The target is the Fe/B12 periplasmic-binding domain-containing protein from Chroogloeocystis siderophila.

Target sequence: MGKTCVPLNPQRVVTIDPFSLENVLAFGIQPVGVAASSDWLEDRDYLRDSLLNIETVGDFTQPSLEKILTLKPDLILGLTEDKKIYSQLMQIAPTILFDFASSGQWKDILMHNAETLGMTDVANQLMMAYSEALLKVE

Starting binder: MDPFIFLIYIPLRYNGLDSEDNGELTEEDKKFVRSIMRLSSKGIPISEKRRKKLLKIAKKIVKEEQ

In silico complex, binder last:
């Protein structure tokens, strides 16, 4: 972990997996690039419509390193499914890949990305409200 | 964009809408979830009644997180 690996106030975030995309949007961050096919986004028009001035950079199975590079990101977020291109991603920008293969837990991904983005207080408040709301609904 | 609605959506997408093993959600449940997300993406406030219904749907899948 390390504040030295990630900028304290990222301005140009690229997400290369669906969880990272959903997390940055939940935190009020607009990514500058998304690895998602047009078909995937068209099927999820509410996500597409939540994005402003977005550029697609391949899809989540085959992110486009060339397109990512041209966007000049200062942070790249993804899952360890992209670990084979990790060193190439790091040549472009600081890259954080969450180890997803074993957990399947969306809460762990959310908190990991919150730590990366410096938003743990916001994430904790959201998770407390979520848990309380679930308990109250019958 | 309401962050709380996104938070409810994330597990529903992963364990409900996109999962091949999503027998917990009916087609009516999936249509409702998508309709709420469309309203939220347009900045339209979600009524308390709709919010509670969304949470009831989310509760159907919370057991799979154990």
């Amino acid at each position: 972990m390390g504040k030295t690996c990630v900028p304290l106030n990222p301005q140009r975030v690229v997400t290369i997996d669906p969880f990272s995309l959903e997390n940055v949007l939940a935190f009020g961050i607009q990514p500058v690039g998304v690895a998602a096919s047009s078909d995937w986004l068209e099927d999820r028009d509410y996500l597409r419509d939540s994005l402003l001035n977005i550029e697609t950079v391949g899809d989540f199975t085959q992110p486009s390193l060339e397109k990512i590079l041209t966007l000049k990101p200062d942070l790249i977020l993804g899952l360890t499914e992209d670990k084979k291109i990790y060193s190439q991603l790091m040549q472009i920008a600081p890259t954080i890949l969450f180890d997803f293969a074993s957990s399947g837990q969306w809460k762990d991904i959310l908190m990991h990305n919150a730590e990366t983005l410096g938003m743990t207080d916001v994430a904790n408040q959201l998770m407390m409200a979520y848990s309380e709301a679930l308990l109250k609904v019958e | 964009m309401d962050p709380f609605i996104f938070l409810i959506y994330i597990p529903l997408r992963y364990n409900g809408l996109d999962s091949e093993d999503n027998g917990e959600l009916t087609e009516e449940d999936k249509k409702f979830v998508r309709s709420i997300m469309r309203l939220s993406s347009k900045g339209i406030p979600i009524s308390e009644k709709r919010r509670k219904k969304l949470l009831k749907i989310a509760k159907k899948i919370v057991k799979e997180e154990q």

All structures and binding outcomes here are a model's predictions, not measurements.

The first variant, F4M, leaves computed binding about where it was. In the binder's first helix, methionine lies against the target's Ala129 and Tyr130 just as Phe4 does, which suggests that this contact needs no aromatic ring. The starting design remains the baseline.

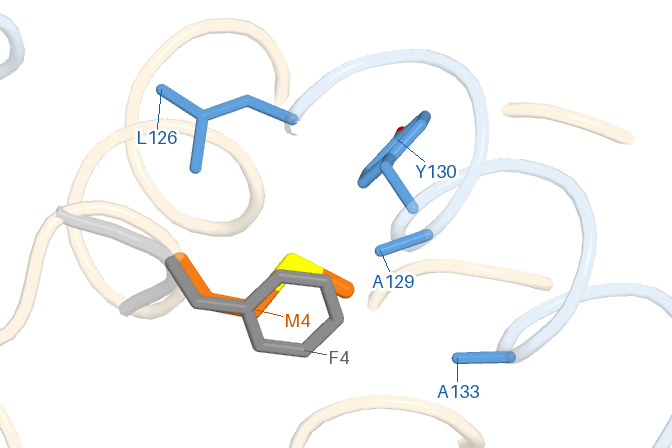
F4M beside target Ala129 and Tyr130, with the old side chain in gray, the new one in orange and target residues in blue. Throughout, dashed lines are the polar contacts of just the one model drawn; the description keeps to bonds found in a majority of the models.

With F6L, the modelled interface improves. In the first helix, Phe6 touches the target's Leu25, Ala26 and Leu47, while leucine keeps only the first two. Binder Pro3 now reaches Ala26 and Tyr14 reaches Ser103, although Tyr9 loses Glu22. The smaller hydrophobic side chain may let the helix settle more comfortably. Leu6 enters the baseline.

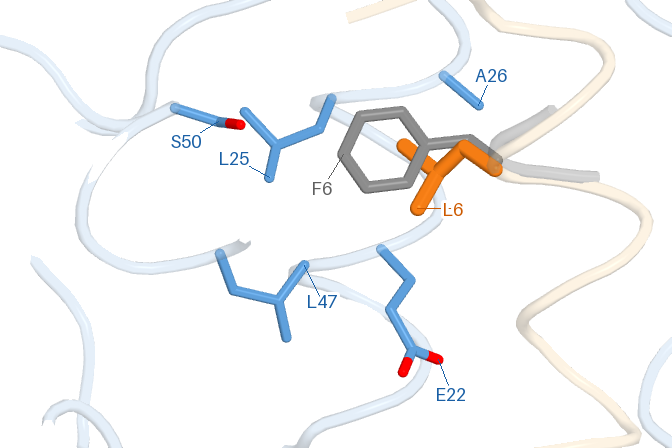
F6L with target Leu25, Ala26 and Leu47.

R13S+N15L is predicted to be harmful. Arg13, further along the same helix, rests against the target's Glu22 and forms a salt bridge with it, whereas serine offers only a hydrogen bond. Leucine at 15 gives up asparagine's faint contact with target Ser103. The lost charge pair is a plausible cause, though the two substitutions are not separated.

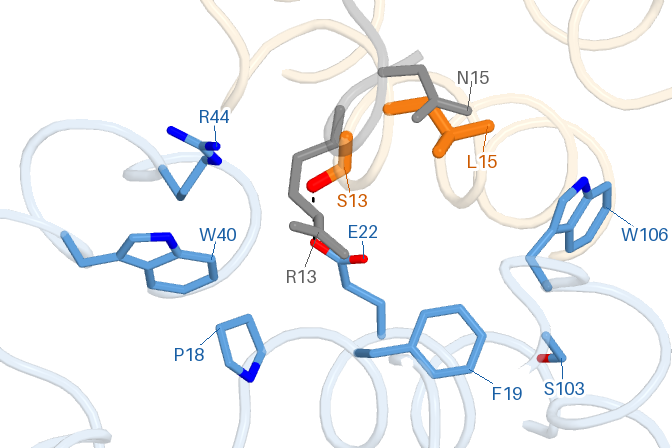
R13S+N15L with target Glu22, Ser103 and Trp106.

R13V alone has a strongly negative predicted effect. The model cannot place this binder reliably, so there are no new contacts to read. Valine cannot pair with the target's Glu22, and its branched shape is a poor fit for a helix, which may add to the cost.

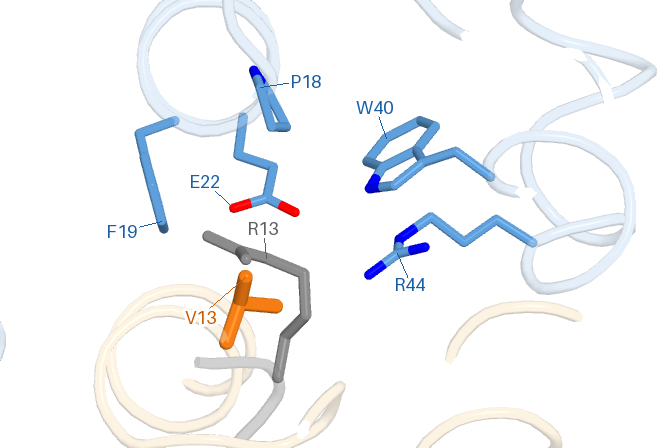
R13V with target Pro18, Phe19 and Glu22.

K52R is predicted to be harmless but no help. In the binder's third helix, lysine and arginine alike only graze the target's Val137, so the exchange of positive side chains alters little. Lys52 stays.

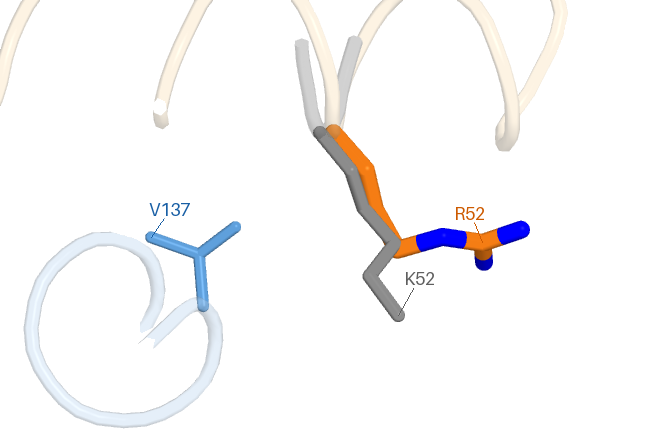
K52R beside target Val137.

Computed binding goes up with F4H+A58Q+K59R. His4 leans on the target's Leu126, where phenylalanine meets Ala129 and Tyr130. In the third helix, Gln58 forms a hydrogen bond to Tyr130, replacing alanine's slight contact with Leu134. Arg59 stays against Leu134 but lacks lysine's hydrogen bonds to the backbone of Leu134 and Val137. A polar partner for Tyr130 could explain the gain, but no substitution can be credited alone. All three are carried forward.

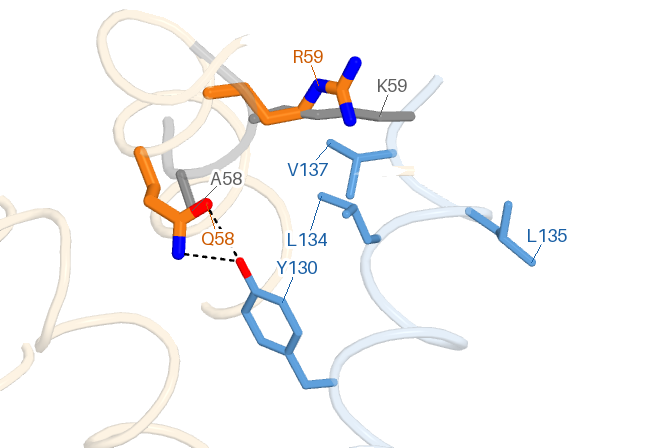
K59R and A58Q with target Tyr130, Leu134 and Val137.

L6I+L17A+M37I scores far below the baseline, and no dependable bound structure emerges. In the baseline, binder Leu6 sits against the target's Leu25 and Ala26, loop residue Leu17 brushes Arg44 and Tyr46, and Met37 in the second helix rests on Tyr46. Isoleucine branches close to the backbone and may fit either helical site poorly, but the responsible substitution is unknown.

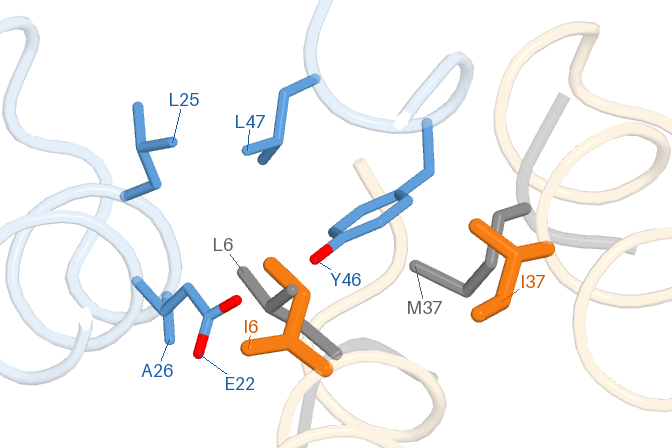
L6I and M37I with target Leu25, Ala26 and Tyr46.

Under M1Q+P11Q, the modelled interface deteriorates sharply, leaving the binder's position uncertain. Met1 at the start of the binder and Pro11 in its first helix lie against the target's Tyr46 and Trp106, respectively. Both substitutions put a polar amide where a nonpolar side chain meets an aromatic ring, and either could be costly.

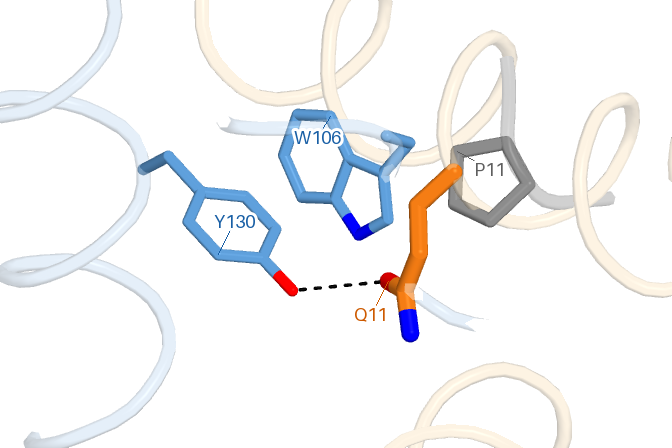
P11Q with target Trp106 and Tyr130.

M37K by itself is predicted to be very harmful. The model offers no trustworthy complex, so the explanation rests on the old contact between binder Met37 and target Tyr46. Lysine has a similar length but ends in a charge, which is probably unwelcome where methionine covers the ring.

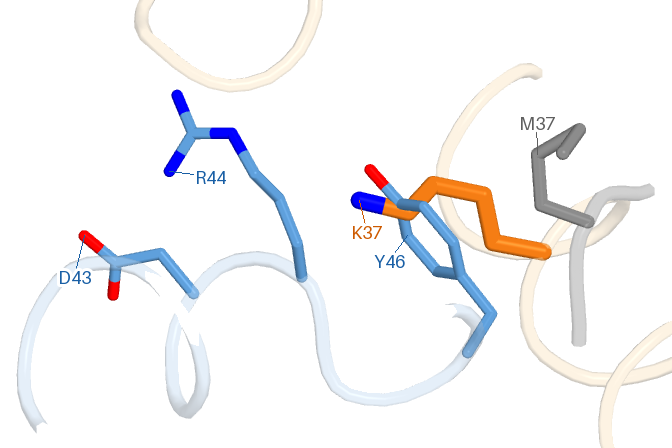
M37K laid onto the earlier design's pose, with target Asp43, Arg44 and Tyr46.

For Y14A+K52L, the predicted effect is positive. Tyr14 in the first helix touches the target's Phe19, Phe100 and Ser103, and alanine retains only Phe19. Meanwhile, Leu52 nestles against Ala133, Lys136 and Val137, where lysine only skims the last two, and binder Leu55 gains Tyr130. Better hydrophobic packing by the third helix is a reasonable explanation, though removing the bulky tyrosine may also help. Both substitutions join the baseline.

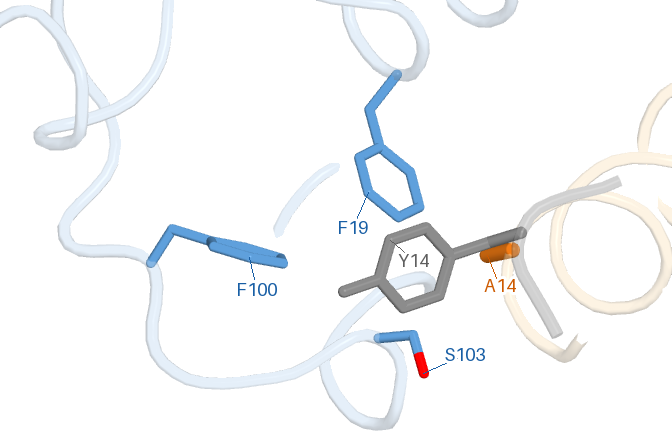
Y14A with target Phe19, Phe100 and Ser103.

Computed binding goes down steeply with H4I+P11Y. Ile4 keeps histidine's contact with target Leu126 and adds Ala129 and Tyr130, while Tyr11 still meets Trp106. Elsewhere, binder Met1 loses Tyr46, Leu7 loses Leu110, and Asn15 loses its hydrogen bond to Ser103. A large ring in place of proline might shift the first helix, but the part played by Ile4 is unresolved.

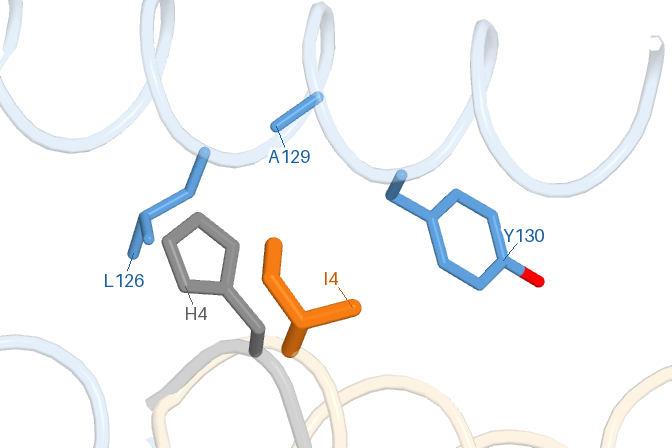
H4I with target Leu126, Ala129 and Tyr130.

P11K+D18N also scores far below the baseline, with no credible binding arrangement. It puts a charge where binder Pro11 meets target Trp106 and removes the charge that lets loop residue Asp18 form a salt bridge with target Arg44. Either could account for the drop.

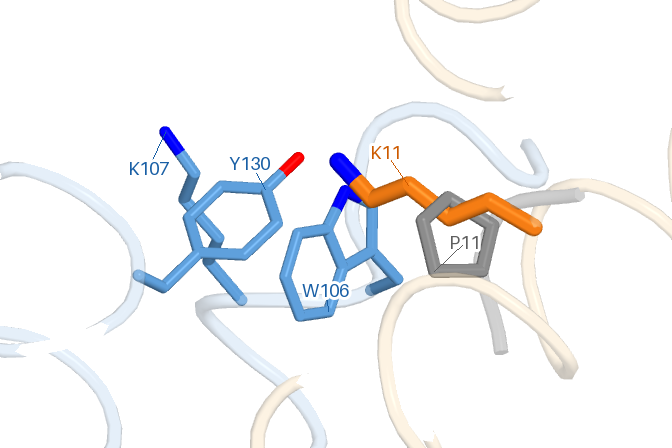
P11K laid onto the earlier design's pose, with target Trp106, Lys107 and Tyr130.

R51K makes no clear difference to predicted binding. Arg51 in the third helix has only glancing contact with the target's Ala129 and Ala133, and lysine has no lasting contact at all. Binder Glu64 gains a salt bridge with Lys107 and a hydrogen bond to Tyr130, without evident benefit. Arg51 is retained.

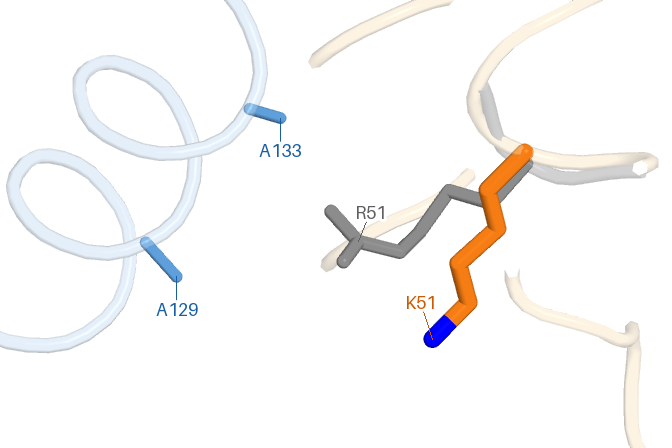
R51K with target Ala129 and Ala133.

The predicted effect of H4I+P11I+R13M is strongly negative. Ile4 trades target Leu126 for Ala129, and Ile11 touches Tyr130 as well as Trp106. Met13 still lies along Glu22 but cannot form arginine's salt bridge. Binder Pro3 also loses Ala26 and Leu126, and Leu7 loses Leu110. The missing charge pair and a reseated first helix may both contribute.

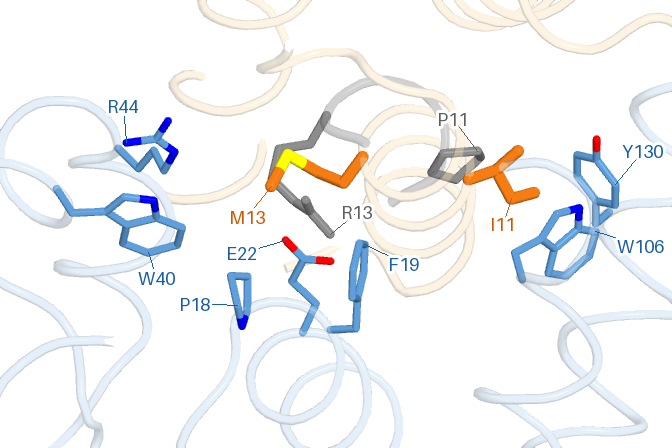
R13M and P11I with target Glu22, Trp106 and Tyr130.

With I8M+L52M+L55G, the modelled interface deteriorates. Met8 preserves the first helix's contact with target Tyr130, but Met52 holds only Val137, losing Ala133 and Lys136. Leu55 spans Tyr130, Ala133, Leu134 and Val137, whereas glycine scarcely reaches the last two. Glycine removes a hydrophobic anchor and tends to loosen helices, making it the likeliest cause, though it is not tested alone.

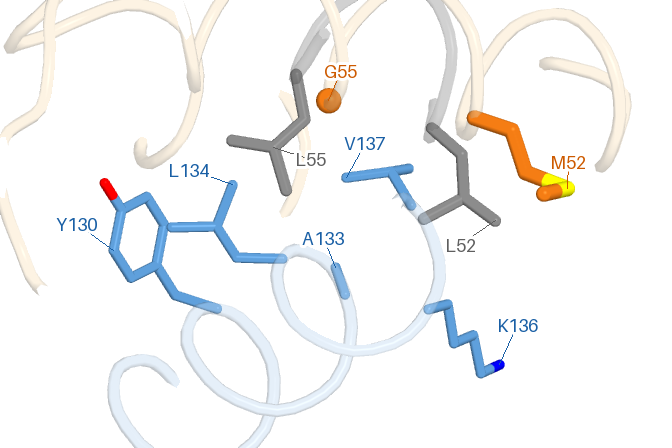
L55G and L52M with target Tyr130, Ala133, Leu134 and Val137.

R59W scores below the baseline. Here binder Arg59 lies against the target's Leu134 and forms a salt bridge with Glu138, while tryptophan makes only weak contact with either. Binder Leu7 also loses Tyr130, and Leu52 loses Ala133. The rigid ring seems less able than a flexible chain to fit this site.

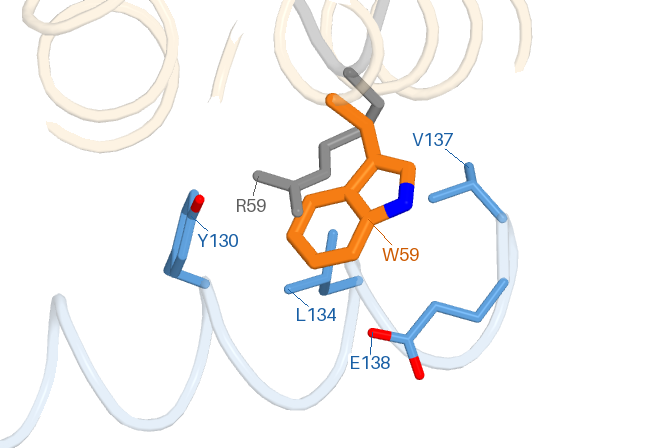
R59W with target Leu134, Val137 and Glu138.

R59K leaves predicted binding essentially unchanged. Lysine keeps the contact with target Leu134 without the salt bridge to Glu138. That bridge therefore appears dispensable, and tryptophan's penalty more likely reflects its shape or the lost contact with Leu134. The baseline keeps Arg59.

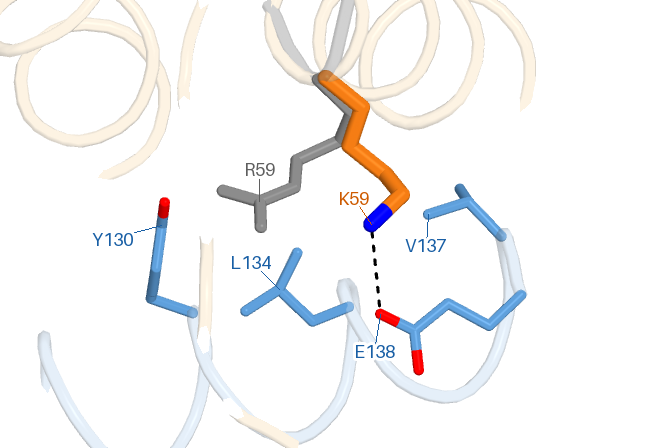
R59K with target Leu134 and Glu138.

Computed binding goes down with R13A. Alanine hardly reaches the target's Glu22, so both arginine's packing and its salt bridge disappear. Binder Tyr9 also loses Leu47, Ile10 loses Trp106, and Ala14 shifts from Phe19 to Phe100. Since alanine suits helices, this loss points to the arginine side chain itself, consistent with the serine, valine and methionine variants.

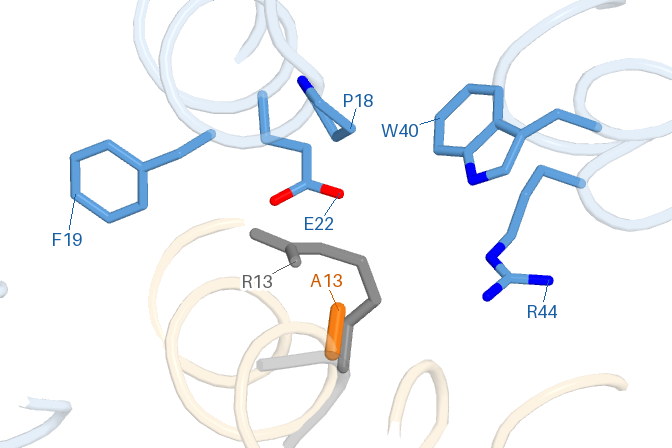
R13A with target Phe19, Glu22 and Trp40.

P11D+A14P+K56D is predicted to be very harmful, and the model finds no convincing placement for it. In the baseline, these binder positions touch the target's Trp106, Phe19 and Val137, respectively. Two acidic groups now occupy sites of nonpolar contact, and a second-half proline at 14 could distort the first helix. Their effects cannot be disentangled.

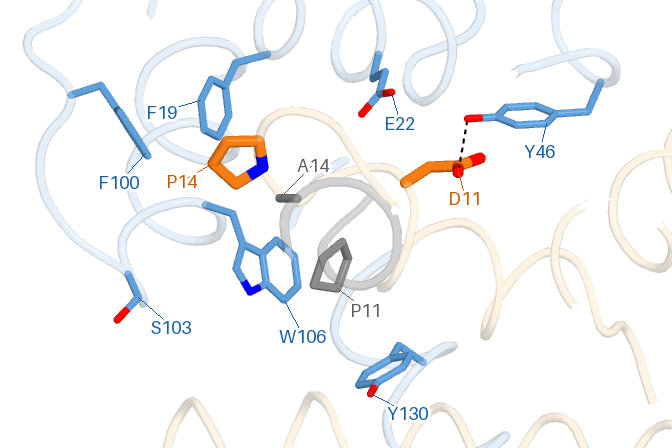
A14P and P11D with target Phe19, Phe100 and Trp106.

The best design overall is the baseline established by Y14A+K52L, which carries F4H+F6L+Y14A+K52L+A58Q+K59R. It scores far above the starting design, and its interface is predicted with confidence.

Final binder: MDPHILLIYIPLRANGLDSEDNGELTEEDKKFVRSIMRLSSKGIPISEKRRLKLLKIQRKIVKEEQ

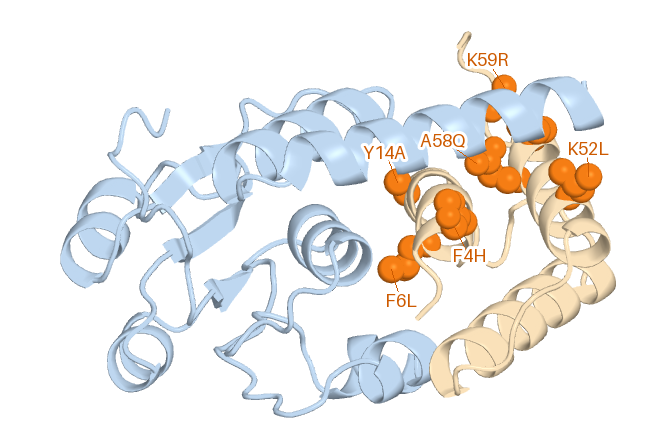
The final complex, with the target in pale blue, the binder in pale orange and side chains that differ from the start as orange spheres.

The predictions favor a largely nonpolar first helix held by a specific charge pair. Binder Leu7 and Ile10 cover a target surface that includes Phe19, Trp106, Leu110, Leu126 and Tyr130, though neither is varied here. Position 6 does better with leucine than phenylalanine against target Leu25 and Ala26. Position 13 favors arginine opposite target Glu22, with every replacement scoring lower. Pro11 against target Trp106 is prudent to keep, since every variant that replaces it falls sharply, although each also changes something else. Position 14 accommodates a small alanine.

Around the target's Tyr46, the model favors keeping binder Met37, with the salt bridges from binder Asp18 to Arg44 and Arg38 to Asp45 nearby. The third helix appears best served by leucines at 52 and 55 against the target's Ala133 to Val137 stretch, and by a long, flexible arginine or lysine at 59. Gln58, hydrogen-bonded to target Tyr130, and His4 belong to a favorable combination but are not isolated. Position 51 accepts either arginine or lysine.

The predictions argue against an uncharged residue at 13, lysine at 37 and tryptophan at 59, and less directly against glycine at 55 or polar and bulky replacements at 11. They do not simply reward more contacts, as the preference for the smaller side chain at position 6 shows.